Client: My target is a cupin type-1 domain-containing protein from leotiomyceta, possibly just one domain of it: METLPEPILYHLKPTKLIPNSHKPLLHYKNAFVKDGQVDRTKAFDTFCGNEWDVQWVVRYGQHQRSHYHSQSHEVMVVVSGPGRIRWGVADLSDDPQEHTSGTAYEDGGLELGVNVGDLFVIPAGVAHKSYDPSANTASFGCMHTWAL

My starting binder is this nanobody: DVQLVESGGGLVQPGGSLRLSCAASGRTSSIIATGWFRQAPGKEREFVVAIGDDGSIADAVSLEGRFTISRDNAKNTVYLQINSLRPEDTAVYYCASMLPTLDRSFPNPRSYSYWGQGTLVTVSS

Computed backbone of the complex, before any changes:
């Protein structure tokens, strides 16, 4: 059985508007990639064991507004790139140019370039925003106690 | 303060296409996303597709891209184009609108504040 590589951990402290989590954001590179494409079924099966109660499976295109999920953890895999993701901070404007290209967002976030096979395990409460260029992702959310 | 009215449902043959409309009225300037959900007899309500005011789109993977969303801001109307209709697409289709919040999810019906009454789509030969 293939195992995932050891993940990169990021710790995101609460901001004024975003709770974030004491649990780390987990980042696996080149996850489930074969011939330049992500095997979404294998990614789903790997994380849908006894510890994950899958609530939804959704394909996302461009995501330009920062948000979080207070009631669920999310597994997100980048299926088409390149892209950038801003983690852990809220937008401070309703204008996409101001919060995406400008500086209208909270301090203290993490910005990562992403490409095909970047996989994230996102704790409940951690804000995320896919922005220019935006990667296409496939995600599923769940409710379970995360045992880290 | 937002009213949503779905229209365009009806009886269609398998393999056909149908376009549903969701007309919004009231305080529509505060809407940040519009989503389509459906509920078949005996089943739980299911996420179909949503569009954000920034142009972002999310759709359910299980529907294989047969459902396309678009928006006409001048008419405050969001459309759902359904192609390659199958008998299992038979359901009441609901549109819903989302107001500003940071704790939100396009597929989660609890993220939506206002709901239409629904329009019935029946697919049979």
């Amino acid at each position: 059985m293939e195992t995932l590589p050891e993940p990169i951990l990021y710790h995101l402290k609460p901001t004024k508007l975003i709770p974030n989590s004491h649990k780390p954001l987990l980042h696996y590179k080149n996850a489930f990639v074969k011939d330049g494409q992500v095997d979404r079924t294998k990614a789903f099966d790997t994380f849908c064991g006894n510890e994950w109660d899958v609530q939804w499976v959704v394909r996302y295109g461009q995501h330009q507004r920062s948000h979080y999920h207070s009631q669920s953890h999310e597994v997100m895999v980048v299926v088409s790139g390149p892209g950038r993701i801003r983690w852990g901070v809220a937008d401070l404007s309703d204008d996409p140019q101001e919060h995406t290209s400008g500086t209208a967002y909270e301090d203290g976030g993490l910005e990562l370039g992403v490409n095909v096979g970047d996989l994230f395990v996102i704790p409940a409460g951690v804000a995320h925003k896919s922005y220019d260029p935006s990667a296409n992702t496939a995600s599923f959310g769940c409710m379970h106690t995360w045992a880290l | 303060d937002v009213q949503l009215v779905e229209s365009g449902g009806g009886l269609v043959q398998p393999g056909g296409s149908l376009r549903l409309s969701c007309a919004a009225s009231g305080r529509t300037s505060s809407i940040i996303a519009t989503g389509w959900f459906r509920q078949a007899p005996g089943k739980e309500r299911e996420f179909v597709v949503a569009i954000g005011d920034d142009g972002s789109i999310a759709d359910a993977v299980s529907l294989e891209g047969r459902f396309t969303i678009s928006r006409d801001n001048a008419k405050n109307t969001v459309y759902l184009q359904i192609n390659s209709l199958r008998p299992e697409d038979t359901a009441v289709y609901y549109c819903a609108s989302m107001l500003p919040t940071l704790d939100r999810s396009f597929p989660n019906p609890r993220s939506y504040s206002y709901w239409g009454q629904g329009t019935l789509v029946t697919v049979s030969s």

How does it sit?

Consultant: Every structure and binding outcome here is a computed prediction, with nothing measured in an assay. Numbering is sequential along each chain, without an antibody scheme.

In the binder's CDR3, Leu102 and Arg104 form backbone hydrogen bonds with target Tyr68, Asp103 hydrogen-bonds to target Ser70, and Pro107 rests on target Trp56 and Val58. In CDR2, Asp53 and Asp59 form salt bridges with target Arg65 and Arg59, respectively. Framework residues Phe47 and Val61 lean against the target strand around Val58.

Client: In CDR3, Leu102 to Phe and Arg104 to Leu: good idea or bad idea for binding?

Consultant: Neither, really. Predicted binding holds steady. The larger Phe102 adds contact with target Ile18, while Leu104 gives up target Arg65 but keeps its backbone hydrogen bonds. The starting design remains the current lead.

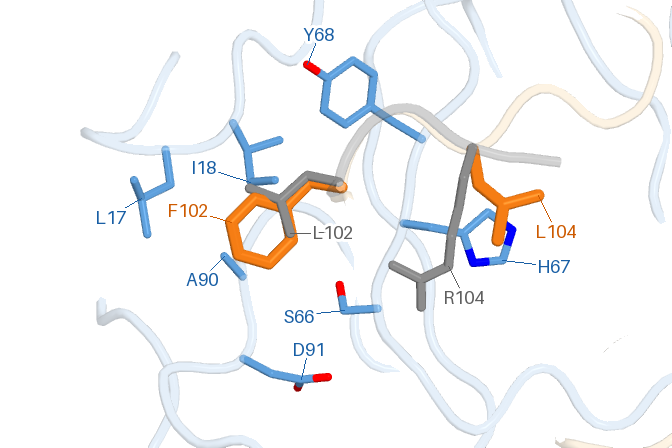
Leu102 to Phe and Arg104 to Leu, with old side chains gray, new ones orange, and target residues including Ile18, His67 and Tyr68 blue. These views use one predicted model apiece and draw its polar contacts as dashes; some don't hold up in repeat predictions, and the text doesn't count them.

Client: Would Arg104 to Leu with Ser105 to Asn be expected to raise or lower binding?

Consultant: Raise it, most likely. Binder Ser105 only grazes the target, whereas Asn105 settles against target Trp56 and His69. Leu104 still lies on target His67. The longer amide may fill the space beside those rings better, though neither mutation is tried alone. Both carry forward into the current lead.

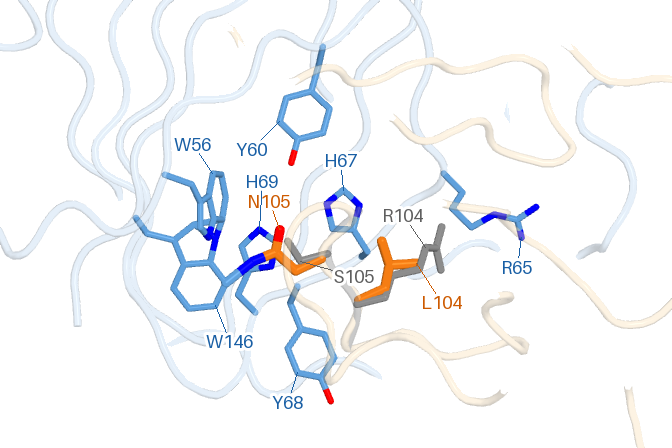
Arg104 to Leu and Ser105 to Asn, beside target Trp56, His67 and His69.

Client: With Asp54 to Glu in CDR2, plus Asn105 to Leu and Phe106 to Lys, would binding suffer?

Consultant: No, it is predicted to hold steady, so the current lead stays. Glu54 reaches target His63 and Gln64. Leu105 keeps target Trp56 and His69 and adds Trp146, while Lys106 loses a faint touch on target Tyr60. Position 105 seems to accept a hydrophobic side chain too.

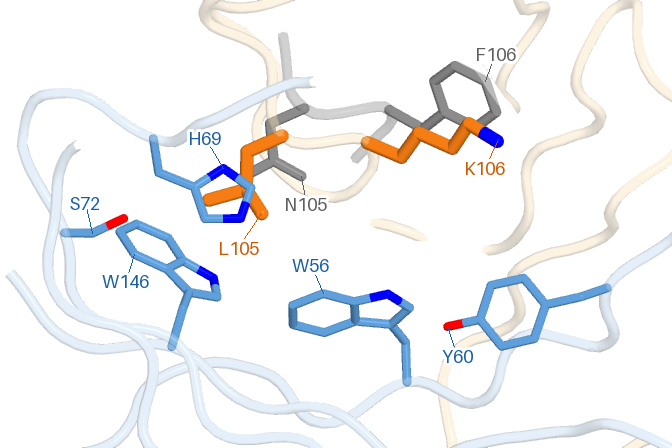
Asn105 to Leu and Phe106 to Lys, with target Trp56, Tyr60, His69 and Trp146.

Client: Asp53 to Phe, Leu102 to Met and Leu104 to Val: good idea or bad?

Consultant: Bad idea; predicted binding drops. Phe53 cannot replace the salt bridge to target Arg65 and finds no lasting contact. Met102 trades target Ala90 for Leu17 and Ile18, and Val104 keeps leucine's contacts. The lost charge pair is the likeliest cause.

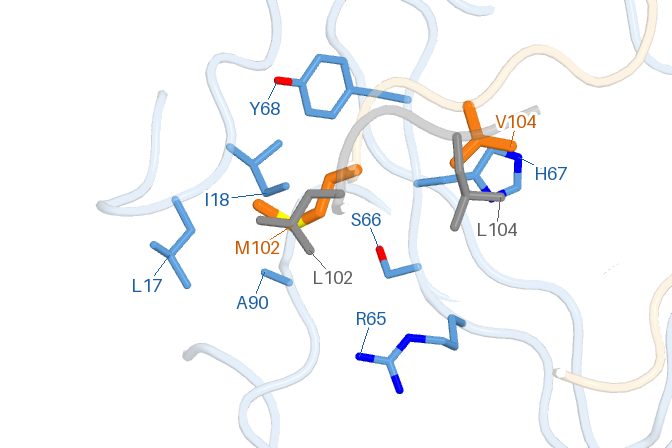
Leu102 to Met and Leu104 to Val, near target Leu17, Ile18, His67 and Tyr68.

Client: Relative to the current lead, would Ile32 to Val in CDR1 and Asn105 to Lys raise or lower binding?

Consultant: Lower it, the predictions say. Val32 still touches target Arg65, and Lys105 keeps target Trp56 and His69 while adding Met143. The contacts offer no clear explanation, though a charge may be costly among these largely nonpolar neighbours.

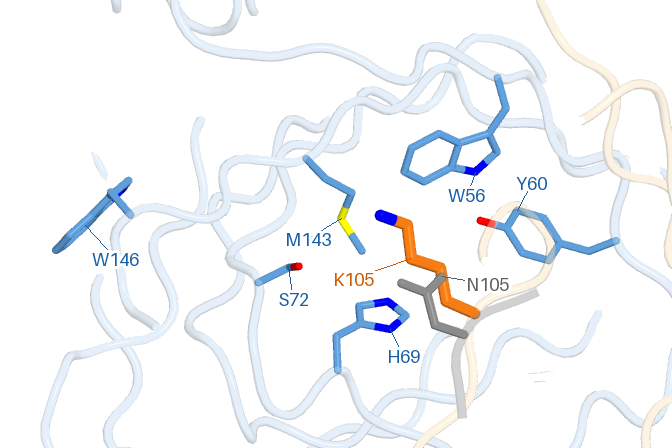
Asn105 to Lys, among target Trp56, His69 and Met143.

Client: If CDR3 took Leu99 to Gly, Leu104 to Arg and Asn105 to Asp, would binding suffer?

Consultant: Yes, modelled binding suffers. Position 99 has no stable target contact either way, and Arg104 keeps leucine's contacts. Asp105 leaves target Trp56 and only brushes His69 and Trp146, perhaps because a carboxylate prefers water. Glycine could also loosen the loop.

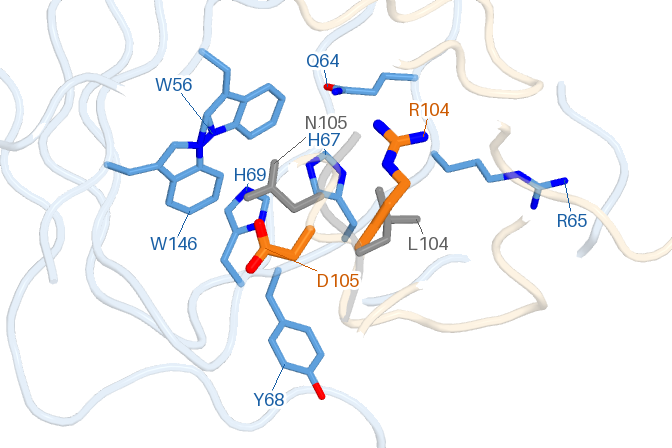
Leu104 to Arg and Asn105 to Asp, with target Trp56, His67, His69 and Trp146.

Client: Leu102 to Arg and Asp103 to Arg: good idea or bad?

Consultant: Bad idea; predicted binding drops sharply. Arg102 keeps its backbone bond to target Tyr68 and exchanges Ala90 for Leu17. Arg103 still hydrogen-bonds to target Ser70, but no longer nestles against it or bonds to its backbone. A short hydrogen-bond acceptor probably suits that spot better than a long, positive donor.

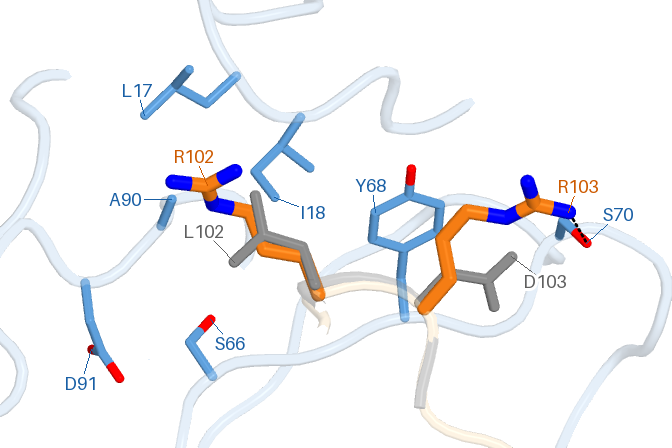
Leu102 to Arg and Asp103 to Arg, beside target Leu17, Tyr68 and Ser70.

Client: Would Ser56 to Ala in CDR2, with Leu104 to Arg and Asn105 to Asp, raise or lower binding?

Consultant: It is expected to lower it. Position 56 only skims the target before and after, and Arg104 preserves the backbone bonds. Asp105 loses its seat on target Trp56 and His69. Both variants with Asp105 give up that packing, which casts suspicion on it, although both also contain Arg104.

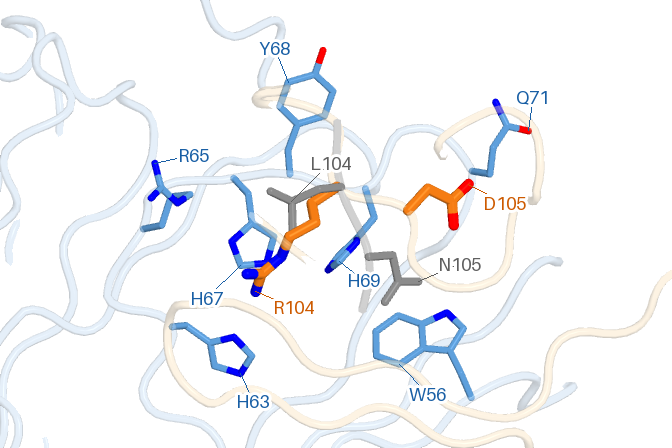
Leu104 to Arg and Asn105 to Asp, with target Trp56, His69 and Gln71.

Client: Would binding suffer with Ile57 to Arg in CDR2 and Leu104 to Glu?

Consultant: No, computed binding holds steady, and the current lead is unchanged. Position 57 shifts its backbone bond from target Gly61 to Arg59. Glu104 still rests on target His67 and bonds to Tyr68 and His69. Both positions work largely through their backbones, which may explain why they tolerate charges.

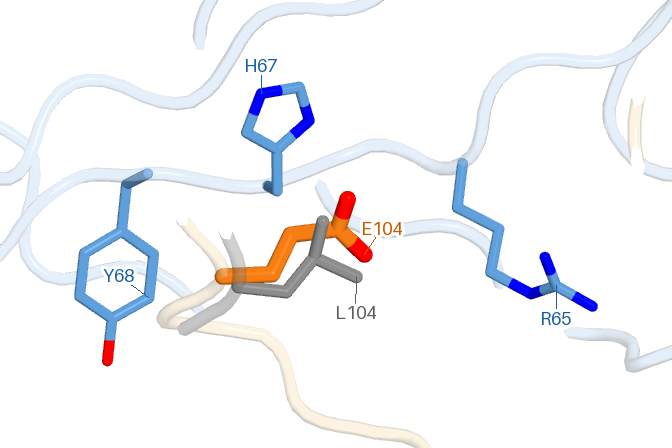
Leu104 to Glu, beside target Arg65, His67 and Tyr68.

Client: Ile57 to Val, Asp103 to Tyr and Leu104 to Ile: good idea or bad?

Consultant: Bad idea; predicted binding falls a long way. Tyr103 lies against target Tyr68 and Ser70 without aspartate's hydrogen bonds, and Ile104 loses the backbone bonds to target Tyr68 and His69. Val57 moves its backbone bond to target Arg59. Packing apparently cannot replace CDR3's polar network.

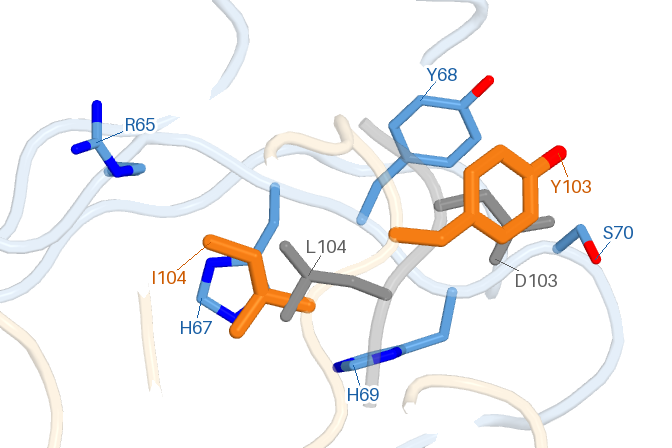
Asp103 to Tyr and Leu104 to Ile, against target His67, Tyr68, His69 and Ser70.

Client: Would Leu102 to Met, Asp103 to Glu and Pro107 to Ser be expected to raise or lower binding?

Consultant: Lower it, most likely. Met102 adds target Ile18, but Glu103 loses contact with target Tyr68 and the bond to Ser70's backbone. Ser107 surrenders most of proline's packing on target Trp56 and Val58. Either loss could matter.

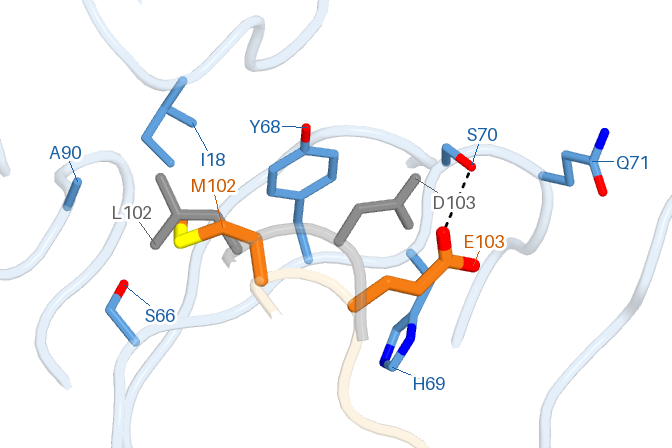
Leu102 to Met and Asp103 to Glu, near target Ile18, Tyr68 and Ser70.

Client: If a variant had Asp103 to Asn and Asn105 to Arg, would binding suffer?

Consultant: Yes, predicted binding suffers badly. Asn103 keeps the hydrogen bonds to target Ser70 but leaves Tyr68. Arg105 trades target Trp56 for Met143 and gains hydrogen bonds to Ser72 and Thr145. The contacts hardly explain so large a fall; removing one charge and introducing another may be responsible.

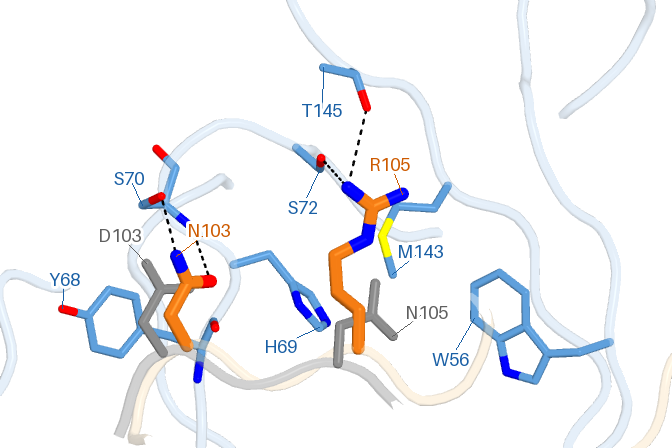
Asp103 to Asn and Asn105 to Arg, with target Ser70, Ser72, Met143 and Thr145.

Client: Leu102 to Ala and Asp103 to Glu: good idea or bad?

Consultant: Bad idea; modelled binding drops steeply. Ala102 keeps its backbone bond but loses packing against target Tyr68 and Ala90. Glu103 misses the backbone of target Ser70, and the binder's unchanged Leu104 loses its bond to target Tyr68. Together, the mutations seem to unsettle this stretch of CDR3.

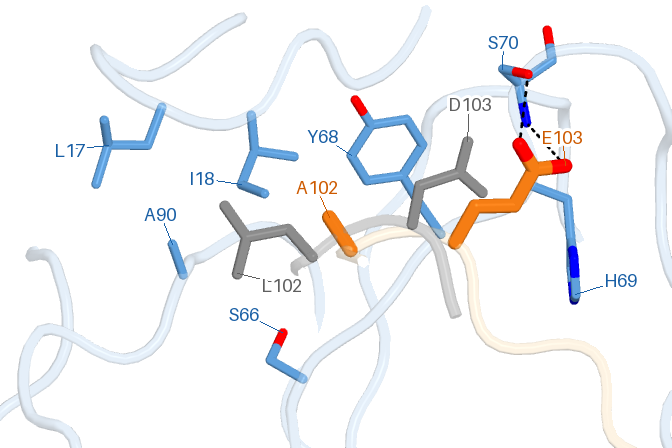
Leu102 to Ala and Asp103 to Glu, beside target Tyr68, Ser70 and Ala90.

Client: Would Asp103 to Glu with Leu104 to Gln raise or lower binding?

Consultant: Lower it, by prediction. Here Glu103 retains aspartate's contacts, but Gln104 loses the backbone bonds to target Tyr68 and His69. Fitting glutamate's extra methylene may displace the neighbouring backbone, though glutamine could contribute itself.

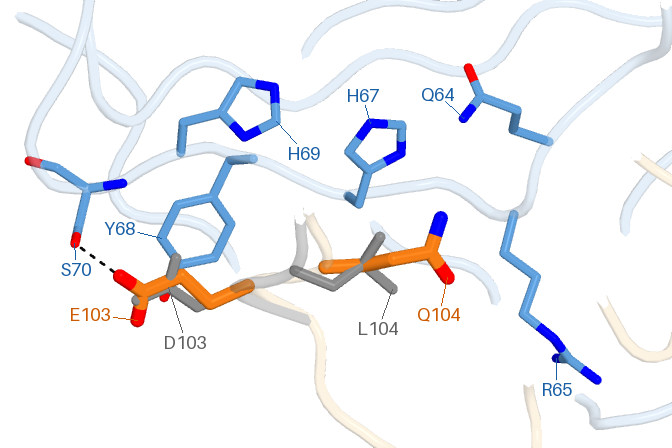
Asp103 to Glu and Leu104 to Gln, along target His67, Tyr68, His69 and Ser70.

Client: With Asp53 to Tyr, Ser56 to Arg and Leu102 to Tyr, would binding suffer?

Consultant: Yes, it is predicted to suffer greatly. Tyr53 forfeits the salt bridge to target Arg65. Tyr102 keeps leucine's contacts, but neighbouring Asp103 comes off target Tyr68. Arg56 gains packing against target Val58, Tyr60 and Gln64, apparently without making up for those losses.

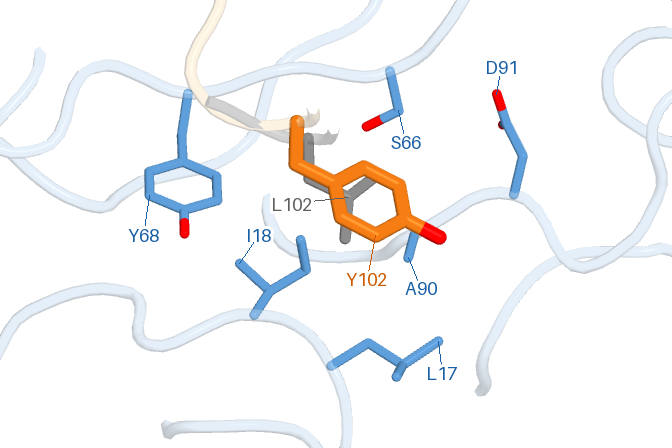
Leu102 to Tyr, near target Leu17, Ile18, Tyr68 and Ala90.

Client: Ser56 to Arg, Asp103 to Lys and Phe106 to Leu: good idea or bad?

Consultant: Bad idea; predicted binding is far weaker. This variant cannot be placed reliably on the target, so its contacts are unknown. In the current lead, Ser56 and Phe106 are marginal while Asp103 grips target Ser70, making the charge reversal my main suspect.

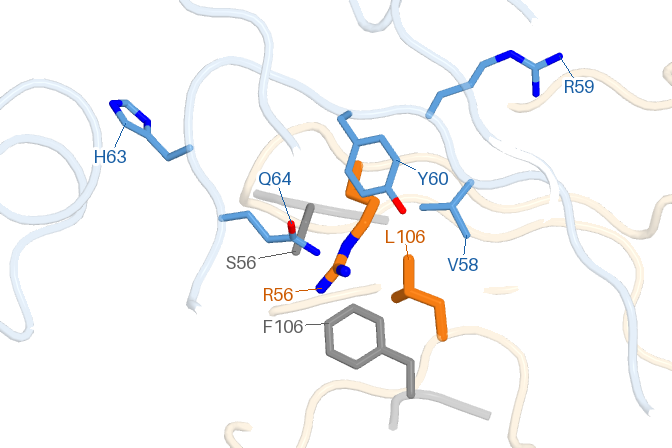
Ser56 to Arg and Phe106 to Leu, with target Val58, Tyr60, His63 and Gln64.

Client: Would Gly52 to Val in CDR2, with Phe106 to Tyr and Asn108 to Leu in CDR3, be expected to raise or lower binding?

Consultant: Raise it, most likely, and all three join the current lead. Their own contacts don't explain why: positions 52 and 108 have no lasting target contact before or after, and Tyr106 merely brushes target Gln64 instead of Tyr60.

Elsewhere, binder Ser56 now rests on target Tyr60 and bonds to Gly61's backbone, and binder Ile57 pairs with the backbone of target Arg59. Some packing on target Val57 and Ala90 is lost. The mutations may help indirectly by shaping the loops, but none can be credited alone.

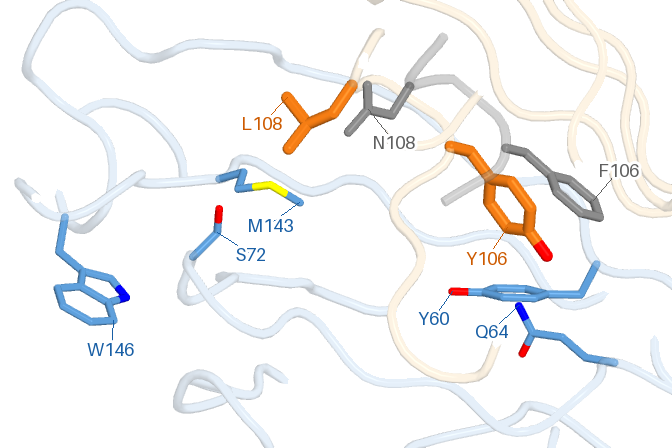
Phe106 to Tyr and Asn108 to Leu, with target Tyr60, Gln64, Met143 and Trp146.

Client: Would binding suffer with Asp53 to Trp, Asp54 to Leu and Asn105 to Ser?

Consultant: Yes, computed binding suffers heavily, and the binder shifts position. Trp53 loses the salt bridge to target Arg65, Leu54 keeps target His63 but drops Gln64, and Ser105 trades its hydrogen bond and packing with target His69 for contact with Trp146. Losing polar anchors in both loops plausibly causes the shift.

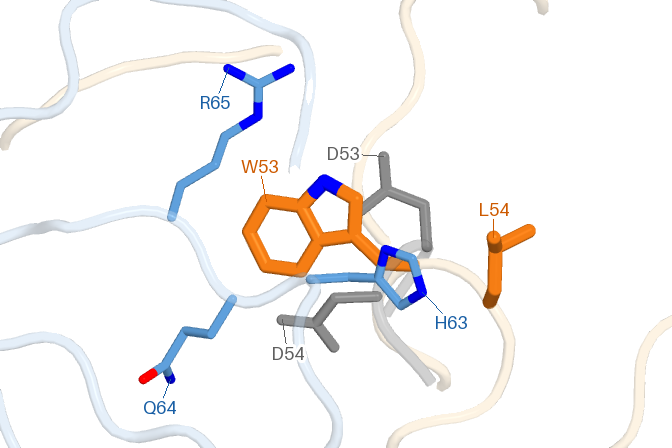
Asp53 to Trp and Asp54 to Leu, with the old binder laid onto the new pose beside target His63, Gln64 and Arg65.

Client: Which design is best overall?

Consultant: The one combining Gly52 to Val, Arg104 to Leu, Ser105 to Asn, Phe106 to Tyr and Asn108 to Leu. It is predicted to bind far better than the start, with a confidently modelled interface.

Its sequence is: DVQLVESGGGLVQPGGSLRLSCAASGRTSSIIATGWFRQAPGKEREFVVAIVDDGSIADAVSLEGRFTISRDNAKNTVYLQINSLRPEDTAVYYCASMLPTLDLNYPLPRSYSYWGQGTLVTVSS

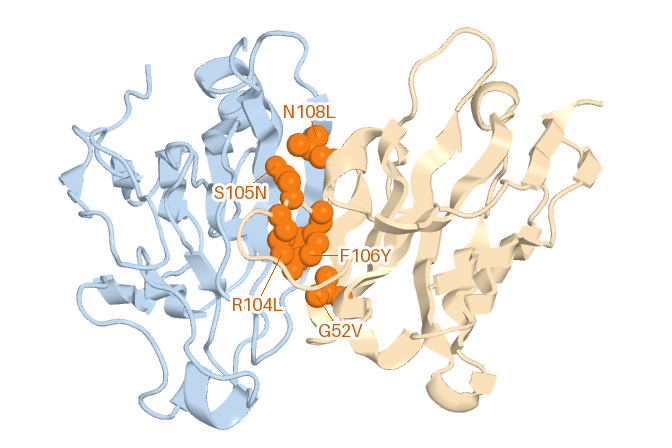
The whole final complex, with the target pale blue, the binder pale orange, and side chains that differ from the start as orange spheres.

Client: So what does this target want from a binder?

Consultant: The predictions favor two short acidic anchors: binder Asp53 paired with target Arg65, and binder Asp103 bonded to the side chain and backbone of target Ser70. Every variant replacing either fares worse, although always alongside other mutations.

They also favor backbone pairing, from binder positions 102 and 104 to target Tyr68, and from binder Ile57, Asp59 and Val61 to target Arg59, Val57 and Gln55. On the binder, leucine suits 102, where phenylalanine also seems tolerated. Position 104 accepts varied side chains provided its backbone bonds survive. Position 105 appears to prefer a medium, uncharged residue such as asparagine against target His69, and Pro107 supplies packing on target Trp56. Binder Val52, Tyr106 and Leu108 are best kept as a set.

The predictions argue against aromatics at 53, charges at 105, and even conservative swaps to glutamate or asparagine at 103. They favor preserving the salt bridge and hydrogen bonds over trading them for extra packing.